# Designing a minibinder against DipZ

The target is a DipZ thioredoxin-like C-terminal domain-containing protein from Actinomycetota.

Target sequence: MPLNGFALDGVWRVADESATARGGSALEAHFQARRVFLVLSSKGNRRRAVRVLLDGRPVSAAEAGADVRDGRLEVAAQRLYRLVSLPEVEDRTLRLELPPDVTGYAFTFG

Starting binder sequence: MSERKYYRLPSFEVGGYKIYVFLRNQKPDPESIPKLKRIVMPSLPPELSEKEKEKIVEEVIKKYLKRQ

The two are predicted to dock like this:
């Protein structure tokens, strides 16, 4: 995975300002940061669970951002979700496994 | 069926953050400025003040318009 790149796996609908999961969908990003934030939404504001992995393993409680529990993020309203919070900057690979109808807009690493 | 596809999304390094947005038209376009603002402002960490967020968005717009 190249640094600063994103890879989309599975079926996605990619629009001019968003991408929506459509089946067997995952997103991978290689990053150097301590925190990861994403703006996500779920169709109809229905709760949908996204699996959050770092380096191939579900994020641990020590690595998880405030919105992640047991390696999962419940997405409903369109807002900023806090996925990863590390004590210091690290070089890691994020993987999200998304059900259909979850949409991503922007990614912030810092 | 599914293939891995790499996307080179526009990215901006500002204020110690790296911000990627789904704005697929990377050619500078003033009509894209409202979209860029709408996407970037909500993506910034909530602990930033409104003034800090506005400064970051202004810098993102400057960098976007300088793209050739």
């Amino acid at each position: 995975m190249p640094l600063n790149g994103f890879a989309l796996d599975g079926v996605w609908r990619v629009a001019d300002e968003s991408a929506t999961a459509r089946g067997g969908s995952a997103l991978e990003a290689h990053f150097q940061a301590r925190r990861v934030f994403l703006v996500l939404s779920s169709k109809g504001n229905r709760r949908r669970a996204v699996r959050v992995l770092l380096d191939g393993r579900p994020v641990s409680a020590a690595e998880a951002g405030a919105d992640v529990r047991d390696g999962r993020l419940e997405v409903a309203a369109q807002r900023l979700y806090r996925l990863v919070s590390l004590p210091e900057v690290e070089d890691r690979t994020l993987r999200l496994e998304l059900p259909p109808d979850v949409t991503g807009y922007a990614f912030t690493f810092g | 069926m599914s293939e891995r596809k790499y996307y080179r999304l526009p990215s901006f390094e500002v204020g110690g953050y790296k911000i990627y947005v789904f704005l697929r038209n990377q050619k500078p376009d003033p009509e894209s400025i409202p979209k860029l603002k709408r996407i970037v402002m909500p993506s910034l960490p909530p602990e930033l003040s409104e003034k800090e967020k506005e400064k970051i968005v202004e810098e993102v717009i400057k960098k976007y318009l300088k793209r050739q």

Every structure and binding outcome here comes from computation rather than experiment.

## The helix and the loop that follows it

What does Ser43→Glu do to the binder? It greatly impairs predicted binding. Ser43, in the binder's helix, hydrogen-bonds to target Thr108 through both its side chain and its backbone. With glutamate, the binder cannot be placed reliably. A longer, charged side chain probably does not fit where the small hydroxyl sits.

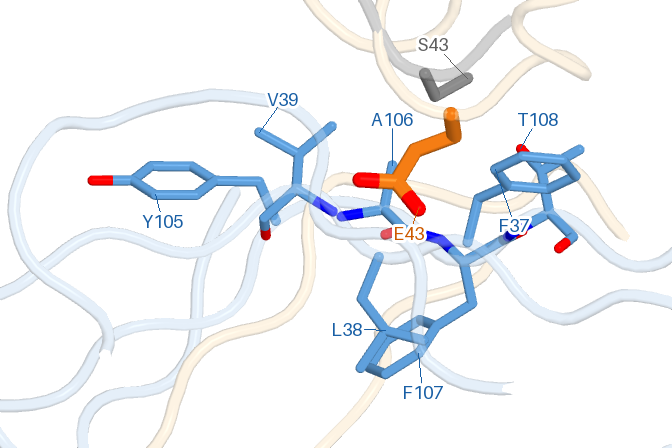
Ser43→Glu overlaid on the earlier pose near target Phe37, Phe107 and Thr108, with the old side chain gray, the new one orange and target residues blue. The close-ups each come from a single predicted structure, whose polar contacts are dashed; the discussion ignores those that don't recur across predictions.

Does the Glu47→Ser variant represent an improvement? No, it is a predicted regression. Glu47, in a binder loop, forms a salt bridge with target Arg35, and the variant has no dependable docking position. Serine is short and neutral, so the loss of that charge pair is the likely cause.

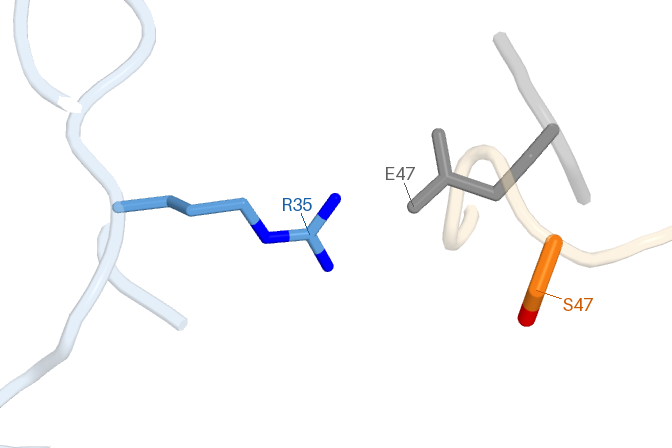
Glu47→Ser overlaid on the earlier pose, beside target Arg35.

Is this binder improved by Arg38→His/Pro42→Trp? It appears not; predicted binding stays about the same. In the helix, His38 gives up arginine's salt bridge to target Glu17. Pro42 only grazes target Val39 and Leu80, whereas Trp42 rests against target Val39, Gln78 and Arg79. The added packing may offset the lost charge pair, but neither edit is tested alone.

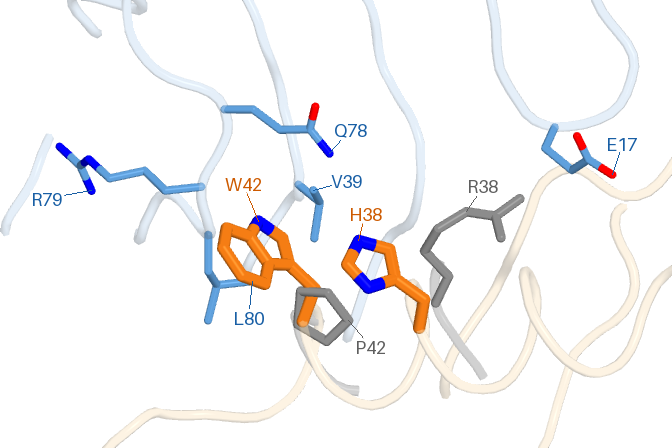
Arg38→His/Pro42→Trp with target Glu17, Val39, Gln78, Arg79 and Leu80.

What is the expected binding outcome of Leu23→Ala/Pro45→Leu? Probably greatly diminished binding. Both are loop positions: Leu23 just brushes target Asp16, while Pro45 lies against target Phe37. No reliable complex emerges for the variant. Losing proline's rigid ring could loosen its loop, although the paired edits cannot be separated.

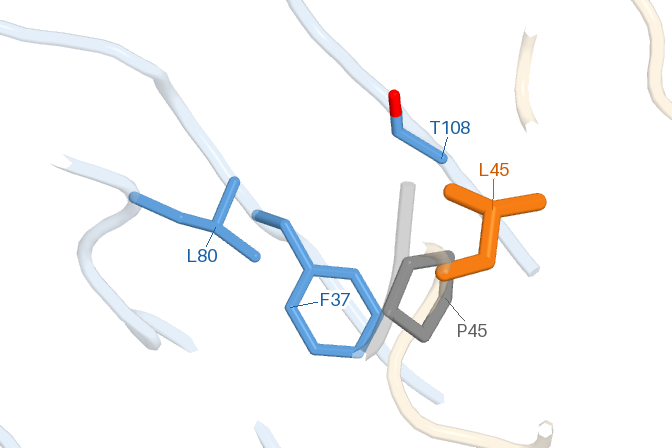
Pro45→Leu overlaid on the earlier pose, near target Phe37, Leu80 and Thr108.

Say we engineer Lys35→Arg into the binder: gain, loss or no real change? No real change is predicted. Both long, positive side chains lean from the helix onto target Glu17, so they seem interchangeable. Elsewhere, binder Leu9 gains contact with target Phe107 and binder Ser43 loses a hydrogen bond to target Thr108. The starting design remains the running best.

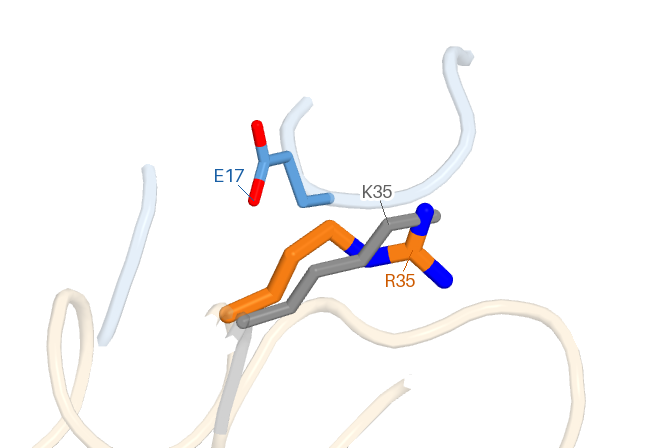
Lys35→Arg beside target Glu17.

## The strands that pair with the target

What does Tyr7→Asp do to binding? It leaves predicted binding essentially unchanged. Tyr7, in the binder's first strand, makes a backbone hydrogen bond with target Phe6 and covers target Leu8 and Val14. Asp7 only skims target Gly5 and Phe6, and binder Lys5 also loses its backbone bond to target Leu8. Binder Phe22 now reaches that leucine, which may compensate, but the contacts do not fully explain the tolerance.

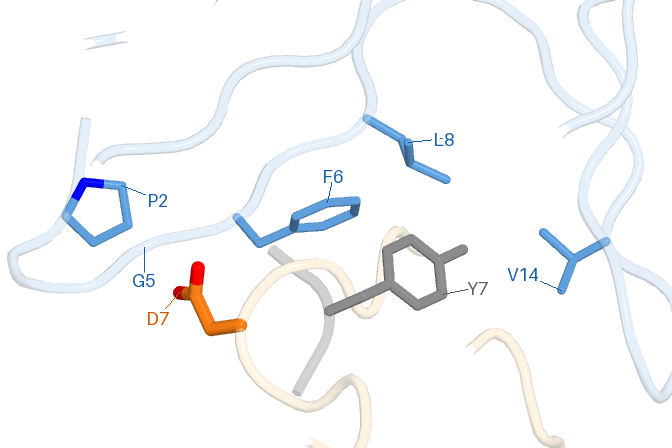
Tyr7→Asp with target Gly5, Phe6, Leu8 and Val14.

Does the Tyr20→Ala/Leu23→Met variant represent an improvement? Yes, a predicted improvement, and it becomes the running best. Tyr20, in the third strand, hydrogen-bonds to target Asn4 and contacts target Phe6, Phe107 and Phe109. Ala20 keeps only the Phe6 contact and the backbone bond to Phe107. Met23, like leucine, stays at the fringe near target Asp16.

Meanwhile, binder Lys18 settles against target Phe109, binder Phe22 gains a backbone bond with target Ser18, and binder Arg38 loses its salt bridge. Removing the bulky ring may let the strand seat better, though neither edit can be credited alone.

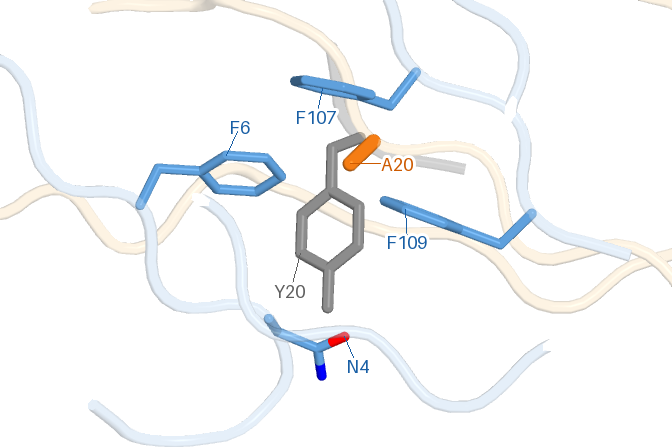
Tyr20→Ala with target Asn4, Phe6, Phe107 and Phe109.

## The loops around the contact surface

Is the running best improved by Leu44→Lys? It appears not; predicted binding worsens sharply, and the docking becomes uncertain. Leu44, just past the helix, has only a glancing contact with target Leu80, too little to explain the loss. It may instead support the binder's own fold, a role that suits a charged lysine poorly.

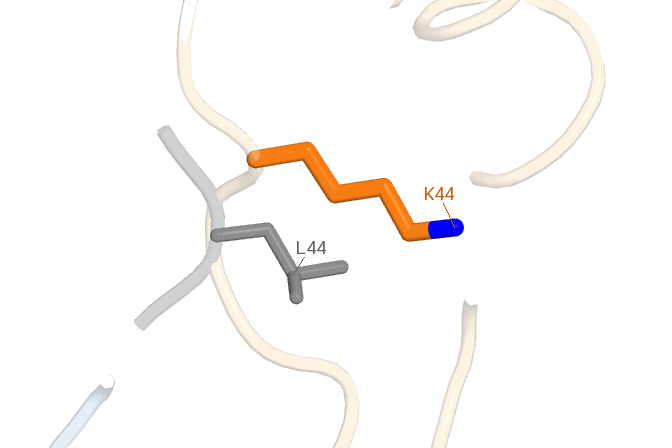
Leu44→Lys overlaid on the earlier pose, with no target residue close enough to draw.

What is the expected binding outcome of Phe22→Lys? Probably much weaker binding. From its loop, Phe22 nestles among target Ser18, Ala19, Leu27, Gly104, Tyr105 and Phe107, with backbone bonds to Ser18 and Tyr105. Lys22 instead lies along target Asp16, Glu17 and Ser18, hydrogen-bonding to the backbone of target Ala15 and Asp16. These polar contacts apparently cannot replace an aromatic ring in a largely hydrophobic pocket.

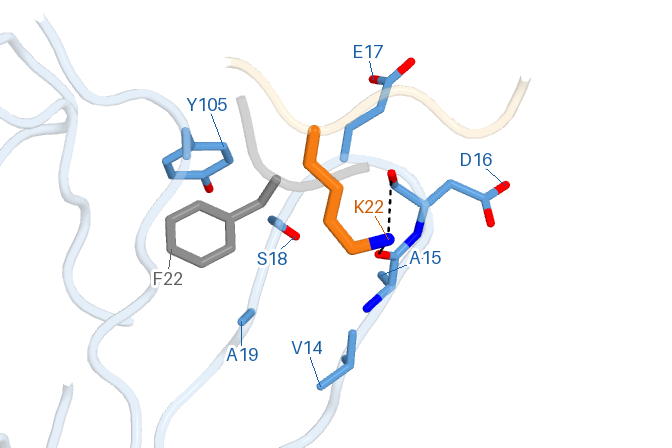
Phe22→Lys with target Ala15, Asp16, Glu17, Ser18, Ala19 and Tyr105.

Say we engineer Gly16→Leu into the binder: gain, loss or no real change? A large predicted loss, with no trustworthy placement on the target. Gly16, in the loop leading into the third strand, scarcely meets target Phe109 and Gly110. Contacts do not account for the result, but the turn may need a backbone shape that glycine adopts more easily than leucine.

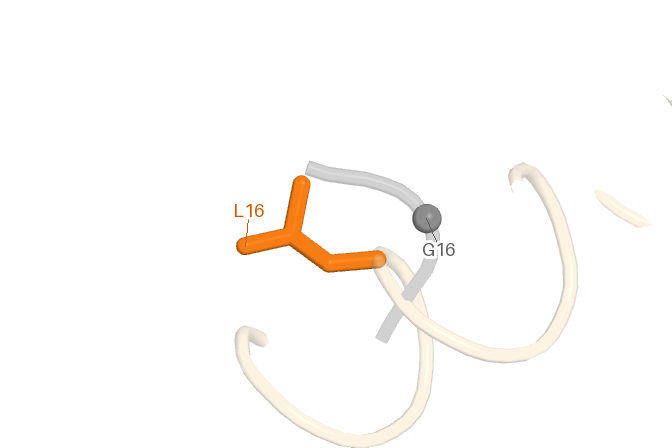
Gly16→Leu, with no target residue close enough to draw.

What does Pro45→Phe do to binding? It severely impairs predicted binding. Phe45 still lies against target Phe37, but binder Ser43 loses a hydrogen bond to target Thr108, and binder Glu47 loses its salt bridge to target Arg35. A new salt bridge from binder Lys35 to target Asp16 does not make up for this. The compact proline probably positions its neighbors, which would also fit the earlier design containing Leu45.

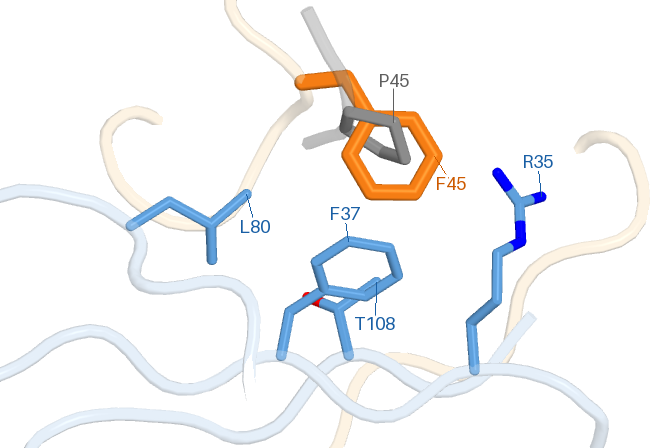
Pro45→Phe with target Arg35, Phe37, Leu80 and Thr108.

Does the Arg8→Tyr/Tyr17→Arg variant represent an improvement? No, it is a major predicted regression. In the binder's loop, Tyr8 contacts target Pro2 and Gly5, whereas Arg8 only grazes target Leu3 and Asn4. In the third strand, Arg17 gives up tyrosine's packing against target Thr108 and Gly110 and brings a positive charge near target Arg35. Repulsion is a plausible cause, though the edits are not tested separately.

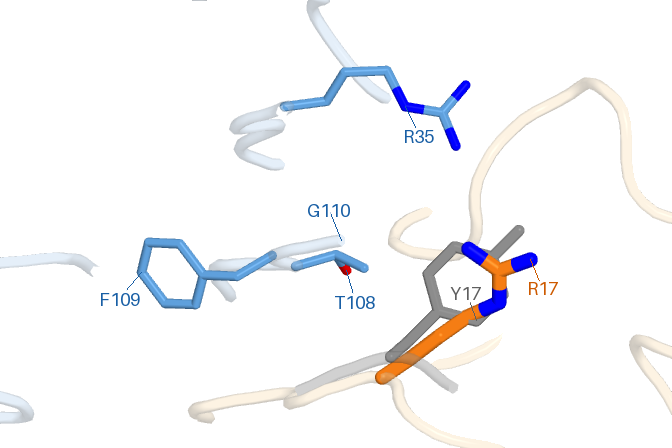
Tyr17→Arg with target Arg35, Thr108, Phe109 and Gly110.

## The N-terminus, the sheet and the helix

Is this binder improved by Met1→Asn? It appears so; predicted binding improves, and this design becomes the running best. The binder's Met1 only brushes target Val11, and Asn1 makes no lasting contact. A polar residue may suit an exposed chain end, but the contacts do not explain the gain.

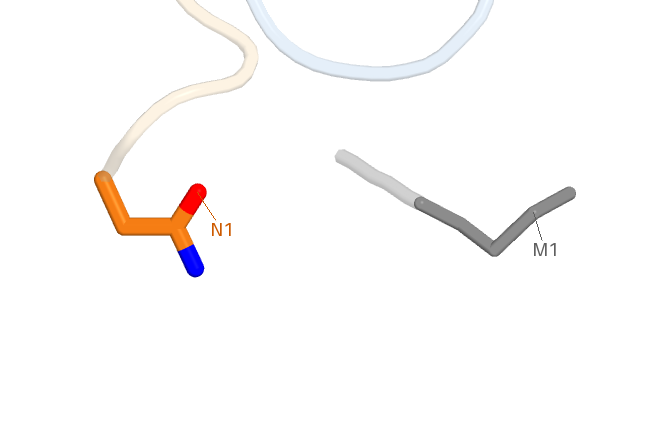
Met1→Asn, with the old binder overlaid on the new pose and no target residue close enough to draw.

What is the expected binding outcome of Ala20→Asn/Pro46→Ile? Probably far poorer binding, and the binder's position becomes unclear. Ala20 holds a backbone bond to target Phe107, while the loop residue Pro46 lightly touches target Leu80. Unlike tyrosine or alanine, asparagine may be too polar for the nearby target phenylalanines, or isoleucine may reshape the loop. Either edit could be responsible.

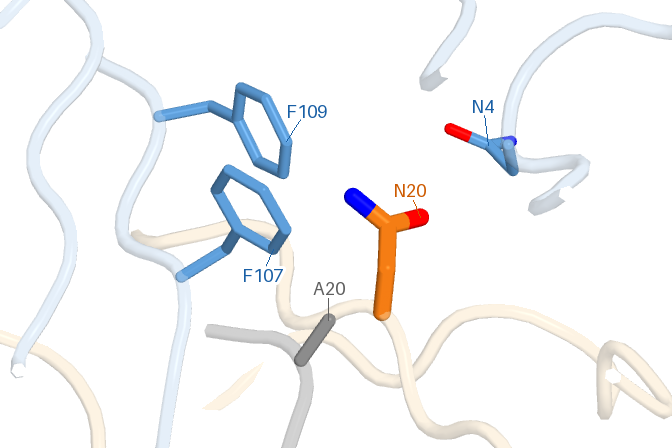
Ala20→Asn overlaid on the earlier pose, near target Asn4, Phe107 and Phe109.

Say we engineer Pro10→Leu into the binder: gain, loss or no real change? A predicted gain, which carries forward into the running best. Neither residue makes a persistent target contact from this spot in the second strand, although binder Pro45 now also reaches target Thr108. The benefit is probably indirect: leucine has the backbone NH that proline lacks and may steady the binder's sheet.

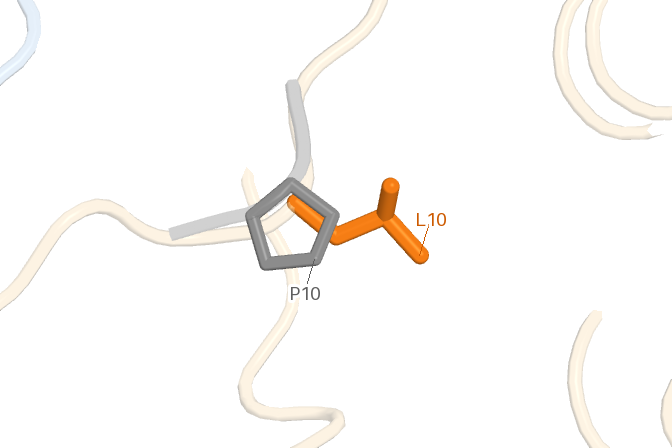
Pro10→Leu, with no target residue close enough to draw.

What does Pro42→Ile do to binding? It greatly impairs predicted binding, leaving no well-defined complex. Pro42 sits in the helix, only just reaching target Val39 and Leu80. Tryptophan is tolerated here alongside His38, so neither added bulk nor the loss of proline is a sufficient explanation. Isoleucine's branching close to the backbone may fit this spot badly.

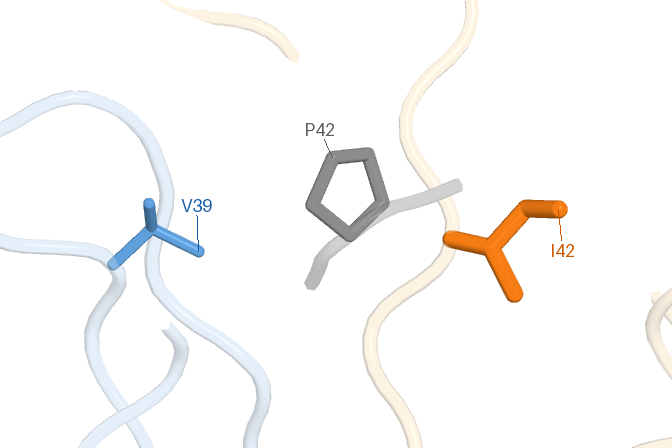
Pro42→Ile overlaid on the earlier pose, beside target Val39.

## What this target wants from a binder

The best design carries Met1→Asn/Pro10→Leu/Tyr20→Ala/Leu23→Met. Its predicted binding is far better than the starting design's, and its interface is modelled with confidence.

Final binder sequence: NSERKYYRLLSFEVGGYKIAVFMRNQKPDPESIPKLKRIVMPSLPPELSEKEKEKIVEEVIKKYLKRQ

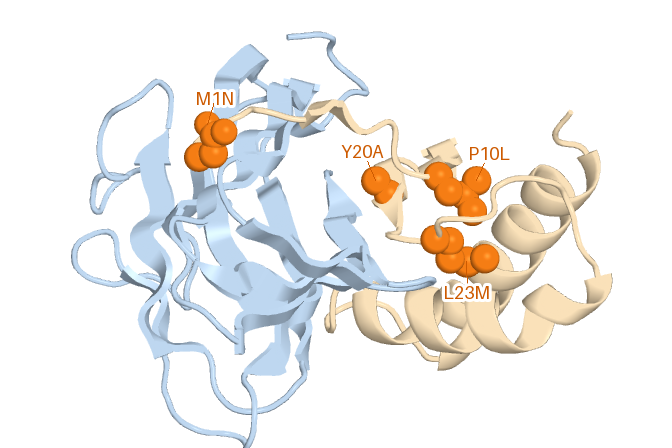
The whole final complex, with the target pale blue, the binder pale orange and the side chains that differ from the start shown as orange spheres.

The predictions favor a binder that pairs its backbone with the target's, chiefly through binder residues 18, 20 and 22 along target Phe109, Phe107 and Tyr105. Binder Lys5 and Tyr7 add pairing with target Leu8 and Phe6, although the Tyr7 ring is dispensable.

Among the binder's side chains, they favor an aromatic ring at 22 for the pocket by target Ala19 and Phe107, a small hydroxyl at 43 for target Thr108, proline at 45 against target Phe37, and an acid at 47 for target Arg35. With less certainty, because the edits are paired, they favor tyrosine at 17, alanine at 20 and methionine at 23. Lysine or arginine serves at 35, beside target Glu17.

Binder positions with little or no target contact matter too: the predictions prefer Asn1, Leu10, Gly16 and Leu44. They argue against lysine at 22 or 44, glutamate at 43, isoleucine at 42, bulky replacements for Gly16 or Pro45 and, more tentatively, a positive charge facing target Arg35.